Researcher: The binder covers a patch of helices and strands on BmoB, a putative butane monooxygenase regulatory protein from Alphaproteobacteria.

The target sequence is: MSGRGSSEGLNSKKGQAFIDEFLDEKNMTVKESHDVVLVLMKSEEMDVIVDDIILGEQKKLNPTIVVEDHSSYYWIKAQGQIVIDVDVAAEIMGRQYNVYDFLVNVSSTVGRAFINGNVFTLTTELVGLDKELA

Our starting baseline, a 68-residue minibinder, is: QEREIEKSIEDANPPPFIEDPPDNFSYSMTFEMIEGGKRIILTIKIHIEKIDGKYKRLIKFVFKDEEQ

Modeller: Its second strand pairs with the target's strand around A113 and I115, while a proline-rich loop and other strands cover neighbouring hydrophobic side chains. All structures and binding changes here are computed rather than measured.

Researcher: Is the binder improved by Y27->D, in its second strand?

Modeller: It appears not; predicted binding worsens. The tyrosine rests against target I19, whereas aspartate finds no lasting partner and the binder shifts. A short, charged side chain is probably a poor cover for that hydrophobic spot.

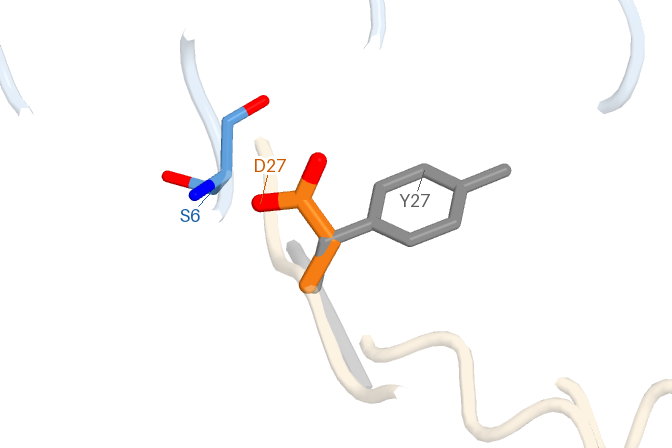
Y27->D near target S6, with the old binder laid onto the new pose, the old side chain gray, the new one orange and target residues blue. The close-ups each come from a single predicted structure, whose polar contacts are dashed; a bond that most other predictions lack is treated as absent in the text.

Researcher: Should the neighbouring mutation S28->K be avoided?

Modeller: Not necessarily; it's predicted to be neutral. The backbone hydrogen bond to target Q16 disappears, but binder I34 and R39 gain packing around target L133, which may compensate. Serine stays.

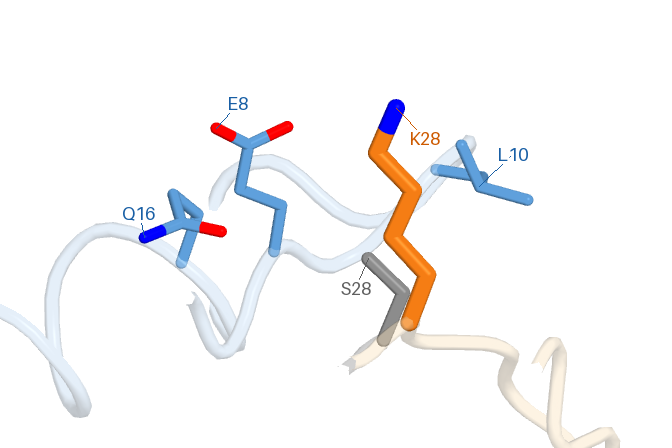
S28->K with target E8, L10 and Q16.

Researcher: True or false: R57->K, in the fourth strand, would outperform the baseline.

Modeller: False, the two are expected to tie. The pose shifts and packing on target V104 is lost, but lysine still hydrogen-bonds to that residue's backbone. Either long, positive side chain seems to serve, and arginine remains.

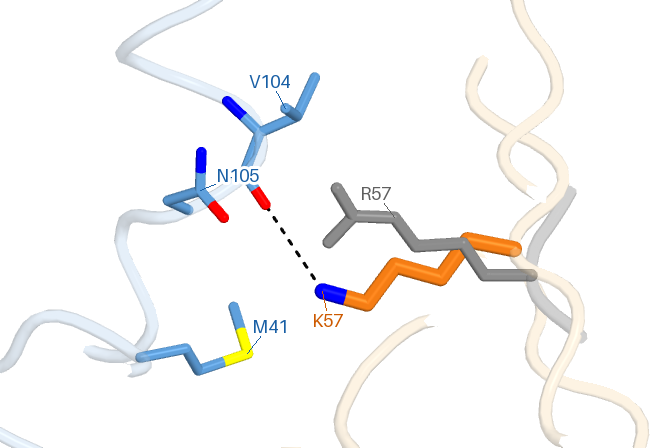
R57->K with target M41, V104 and N105.

Researcher: Is P22->Y, in the loop, likely to hurt the interaction?

Modeller: Yes, it likely does. Neither residue touches the target consistently, so direct contacts don't explain it. Proline restricts the backbone and may help shape the loop.

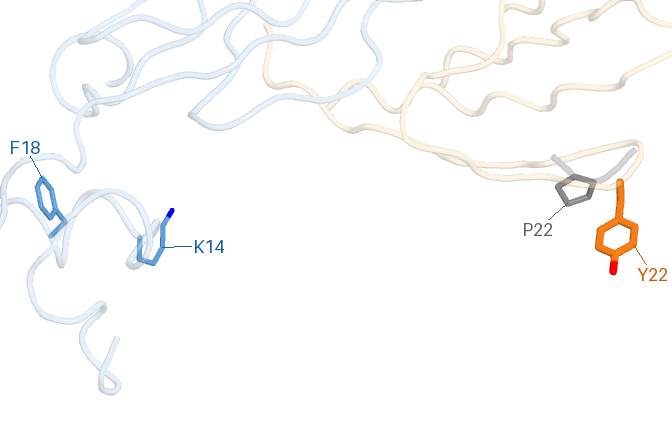
P22->Y with target K14 and F18.

Researcher: Does I44->G, in the third strand, improve the binder?

Modeller: It appears so; predicted binding strengthens. Isoleucine packs against target L103, and glycine gives that up. However, the binder repositions, bringing I5 of its first strand onto target Y100, and K7 and I9 onto target V104. Removing bulk may let the sheet settle against this helix, outweighing some packing lost elsewhere. This variant becomes the baseline.

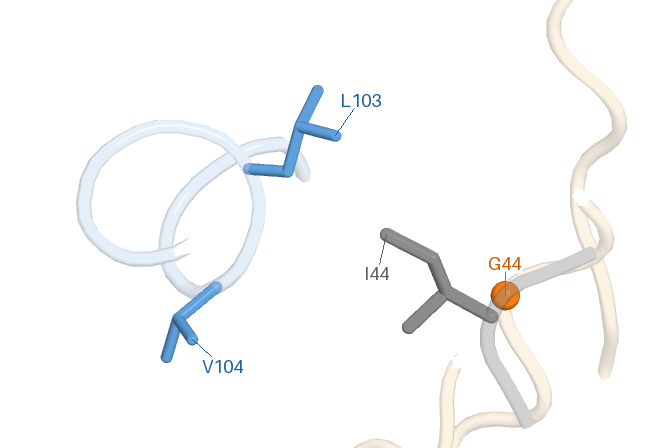
I44->G with target L103 and V104.

Researcher: Should we avoid N13->S in the loop?

Modeller: Not necessarily; the prediction is about the same. Both small polar residues hydrogen-bond to the backbone of target K42, and serine trades contact with target S72 for M41. Keeping that bond may be enough. We retain asparagine.

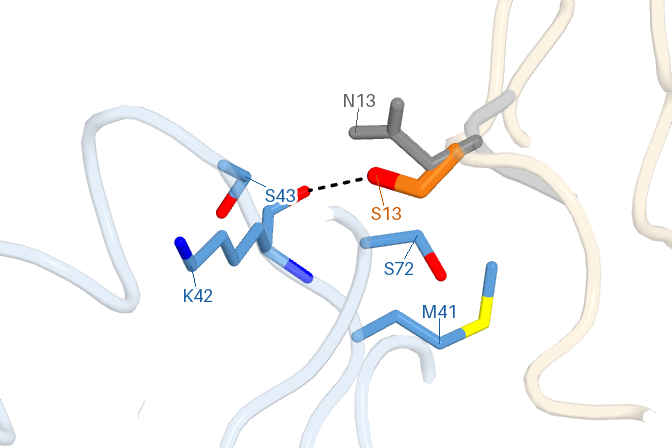
N13->S with target M41, K42, S43 and S72.

Researcher: True or false: the loop variant F17->E would beat the baseline.

Modeller: False, it is predicted to underperform. Phenylalanine packs against target F18. Glutamate instead meets target F22 and hydrogen-bonds to S107 and S108, while binder P14 loses its backbone bond to target S72. The new bonds may not repay the cost of drawing a charge out of water beside aromatic rings.

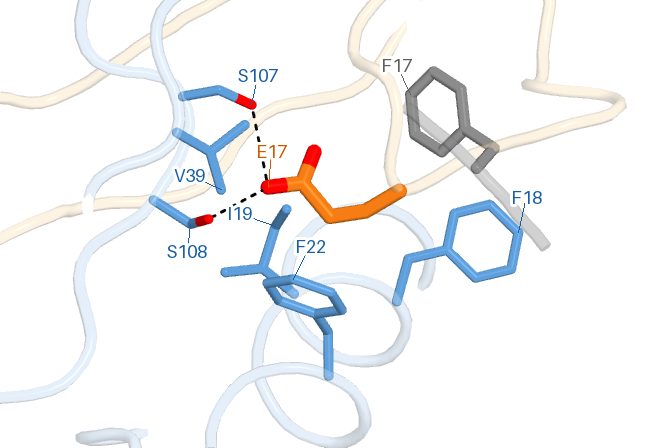
F17->E with target F18, I19, F22, V39, S107 and S108.

Researcher: Would F31->L, in the second strand, hurt the interaction?

Modeller: Yes, predicted binding falls sharply. The ring sits among target L103, A113, I115 and F120. Leucine keeps A113 and F120 but no longer reaches L103 or I115. Being hydrophobic is apparently insufficient; this pocket seems to need the ring's size and shape.

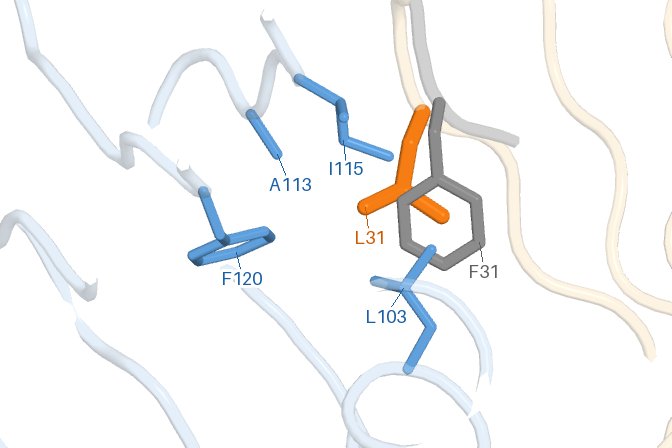
F31->L with target L103, A113, I115 and F120.

Researcher: Is the binder improved by P14->T in the loop?

Modeller: It appears not; modelled binding weakens. Threonine still touches target S72 and adds M41, but the backbone hydrogen bond to S72 goes, as does binder N13's bond to target K42. Proline's rigidity plausibly holds this stretch in position.

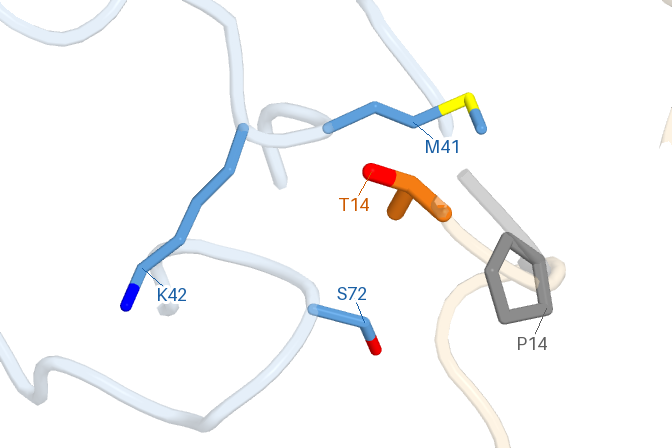
P14->T with target M41, K42 and S72.

Researcher: Should F61->A, in the fourth strand, be avoided?

Modeller: Yes, predicted binding drops steeply. Phenylalanine covers Y100, L103 and V104 on the target helix, and alanine reaches none of them. The pose shifts, and binder K7 and I9 also leave V104, suggesting that the ring anchors this side of the interface.

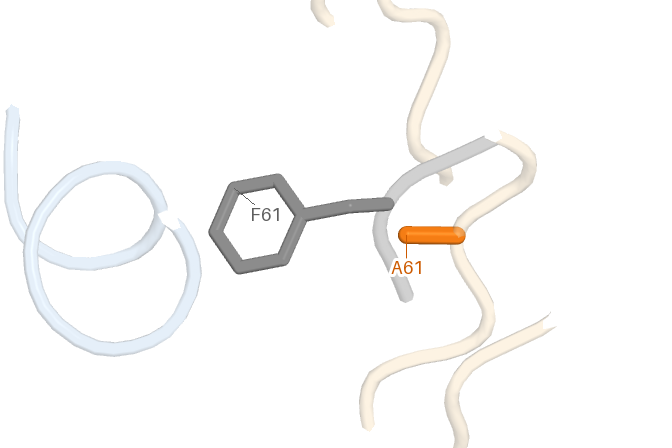
F61->A, with the old binder laid onto the new pose.

Researcher: True or false: F17->G would outperform the baseline.

Modeller: True, it is predicted to. Glycine only grazes target F18 and F22, and binder P14 leaves target S72. But other binder residues gain packing: P15 on target I19, P16 on V39 and F25 on F18. Removing the side chain may let the loop nestle into the hydrophobic surface. The baseline now carries both glycines.

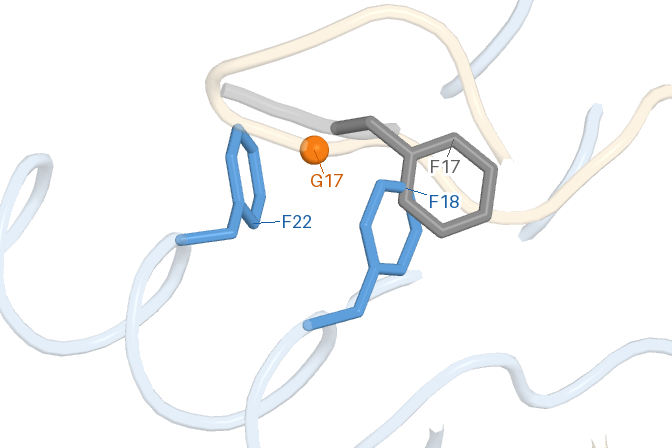
F17->G with target F18 and F22.

Researcher: Is Y27->W likely to harm the interaction?

Modeller: Yes, the predicted loss is large. In this baseline, tyrosine lies against target Q16 and I19 and hydrogen-bonds to the backbone of target S107. Tryptophan keeps the packing but loses the bond, and binder P15 and I18 shed contacts. The bulkier ring, lacking a hydroxyl, probably fits poorly.

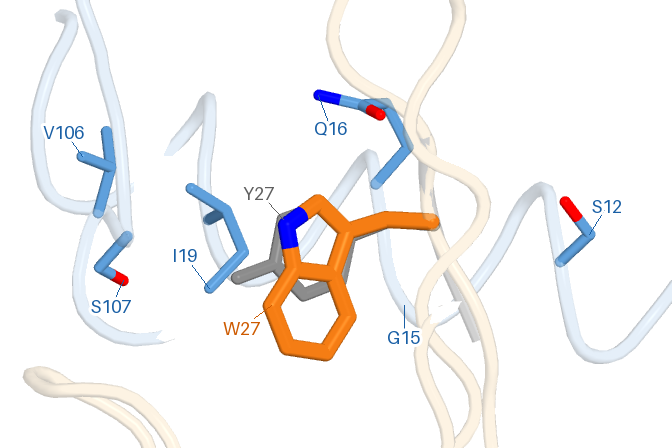
Y27->W with target S12, G15, Q16, I19, V106 and S107.

Researcher: Does I59->W, in the fourth strand, make a better binder?

Modeller: It appears not; computed binding worsens. Tryptophan keeps isoleucine's contact with target V104, adds a hydrogen bond to its backbone and reaches L103. Meanwhile, binder N13 loses its bond to target K42, and P15 leaves target I19 and M41. The local gain seems to come at the loop's expense.

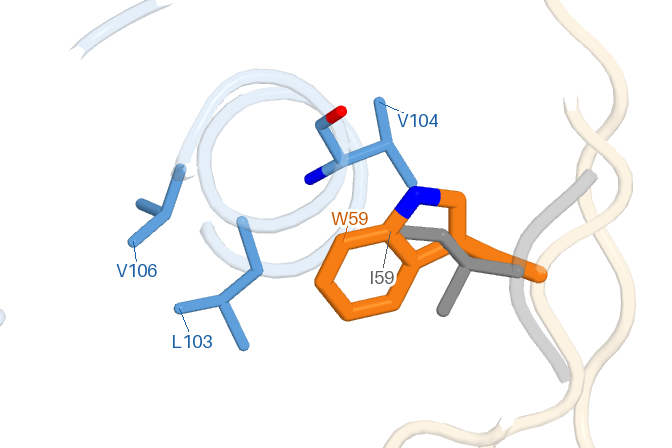
I59->W with target L103, V104 and V106.

Researcher: Should Y27->E be avoided?

Modeller: Yes, binding is expected to drop heavily. Glutamate keeps neither the packing on target Q16 and I19 nor the bond to S107, and binder P15 and P16 lose hydrophobic contacts. Taken with aspartate and tryptophan, this suggests the site suits tyrosine's combination of a moderate ring and a hydroxyl.

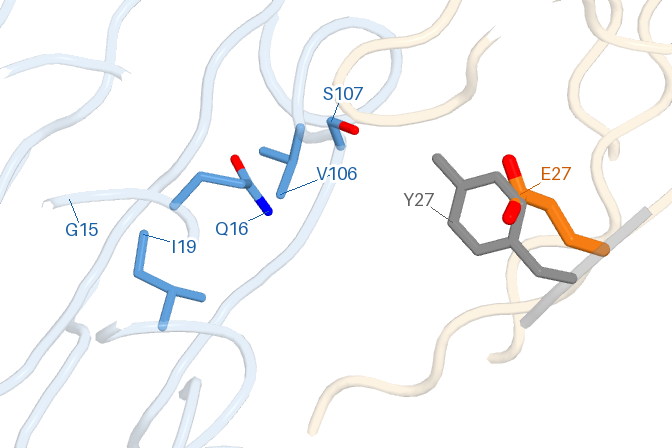
Y27->E with target G15, Q16, I19, V106 and S107.

Researcher: True or false: E32->R, in the second strand, would beat the baseline.

Modeller: False, a tie is predicted. A salt bridge with target R112 gives way to neighbouring positive charges, yet the backbone hydrogen bonds to target A113 and I115 persist, as does packing on F114. Binder R39 also ceases to sit near R112, perhaps offsetting the repulsion. Strand pairing seems to matter more than charge here. Glutamate stays.

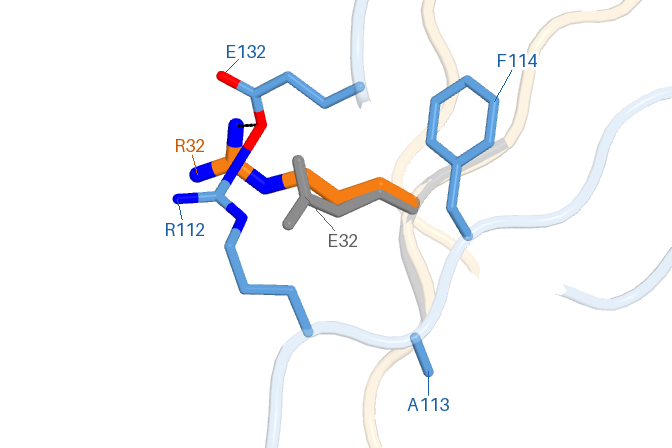
E32->R with target R112, A113, F114 and E132.

Researcher: Would G17->N hurt the interaction?

Modeller: Yes, predicted binding is much weaker. Asparagine merely brushes target F22, while binder P15 comes off target I19 and M41. Glycine outdoes every side chain tried here, so the loop probably benefits from its small size or backbone freedom.

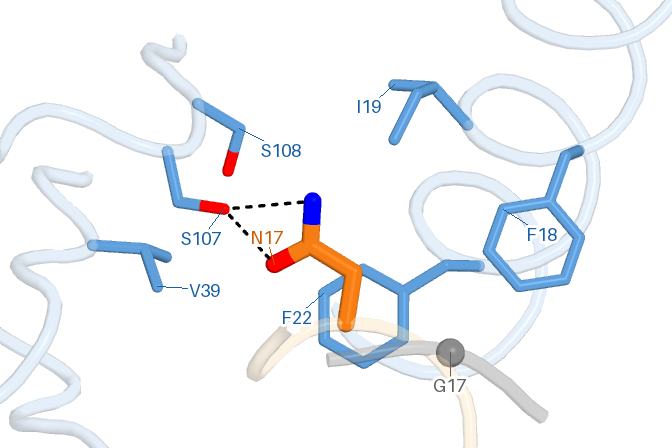
G17->N with target F18, I19, F22, V39, S107 and S108.

Researcher: Which design comes out best overall?

Modeller: The one carrying I44->G and F17->G. It is predicted to bind far better than the starting design, with a confidently modelled interface, although real binding remains unknown.

Its sequence is: QEREIEKSIEDANPPPGIEDPPDNFSYSMTFEMIEGGKRIILTGKIHIEKIDGKYKRLIKFVFKDEEQ

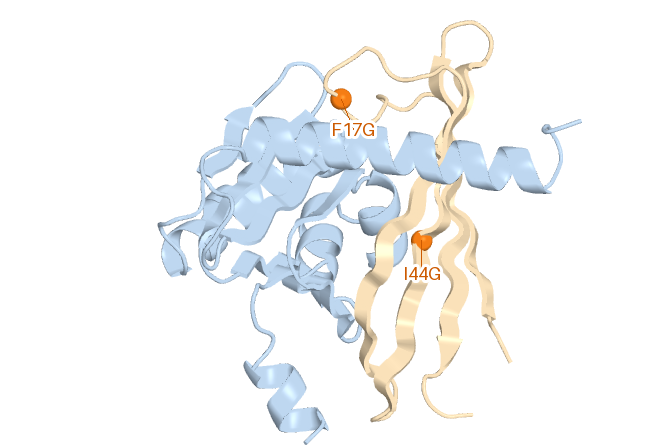
The whole final complex, with the target pale blue, the binder pale orange and side chains that differ from the start shown as orange spheres.

Researcher: What does this target want from a binder?

Modeller: The predictions favor well-fitted aromatic anchors: binder F31 among target L103, A113, I115 and F120; F61 on the helix bearing target Y100; and Y27 against target Q16 and I19, bonded to the S107 backbone. Binder residues 32 and 34 pair their backbones with the target strand.

Around those anchors, they favor glycine at binder positions 17 and 44, apparently letting other residues close in, along with proline at 14 and 22 and isoleucine over tryptophan at 59. Positions 13, 28, 32 and 57 tolerate the polar or charged replacements tried.

They argue against shrinking the anchors, placing acids or tryptophan at 27, and putting glutamate or asparagine at 17. Above all, judge a mutation across the whole interface, because a side chain can gain contacts while the binder's predicted fit gets worse.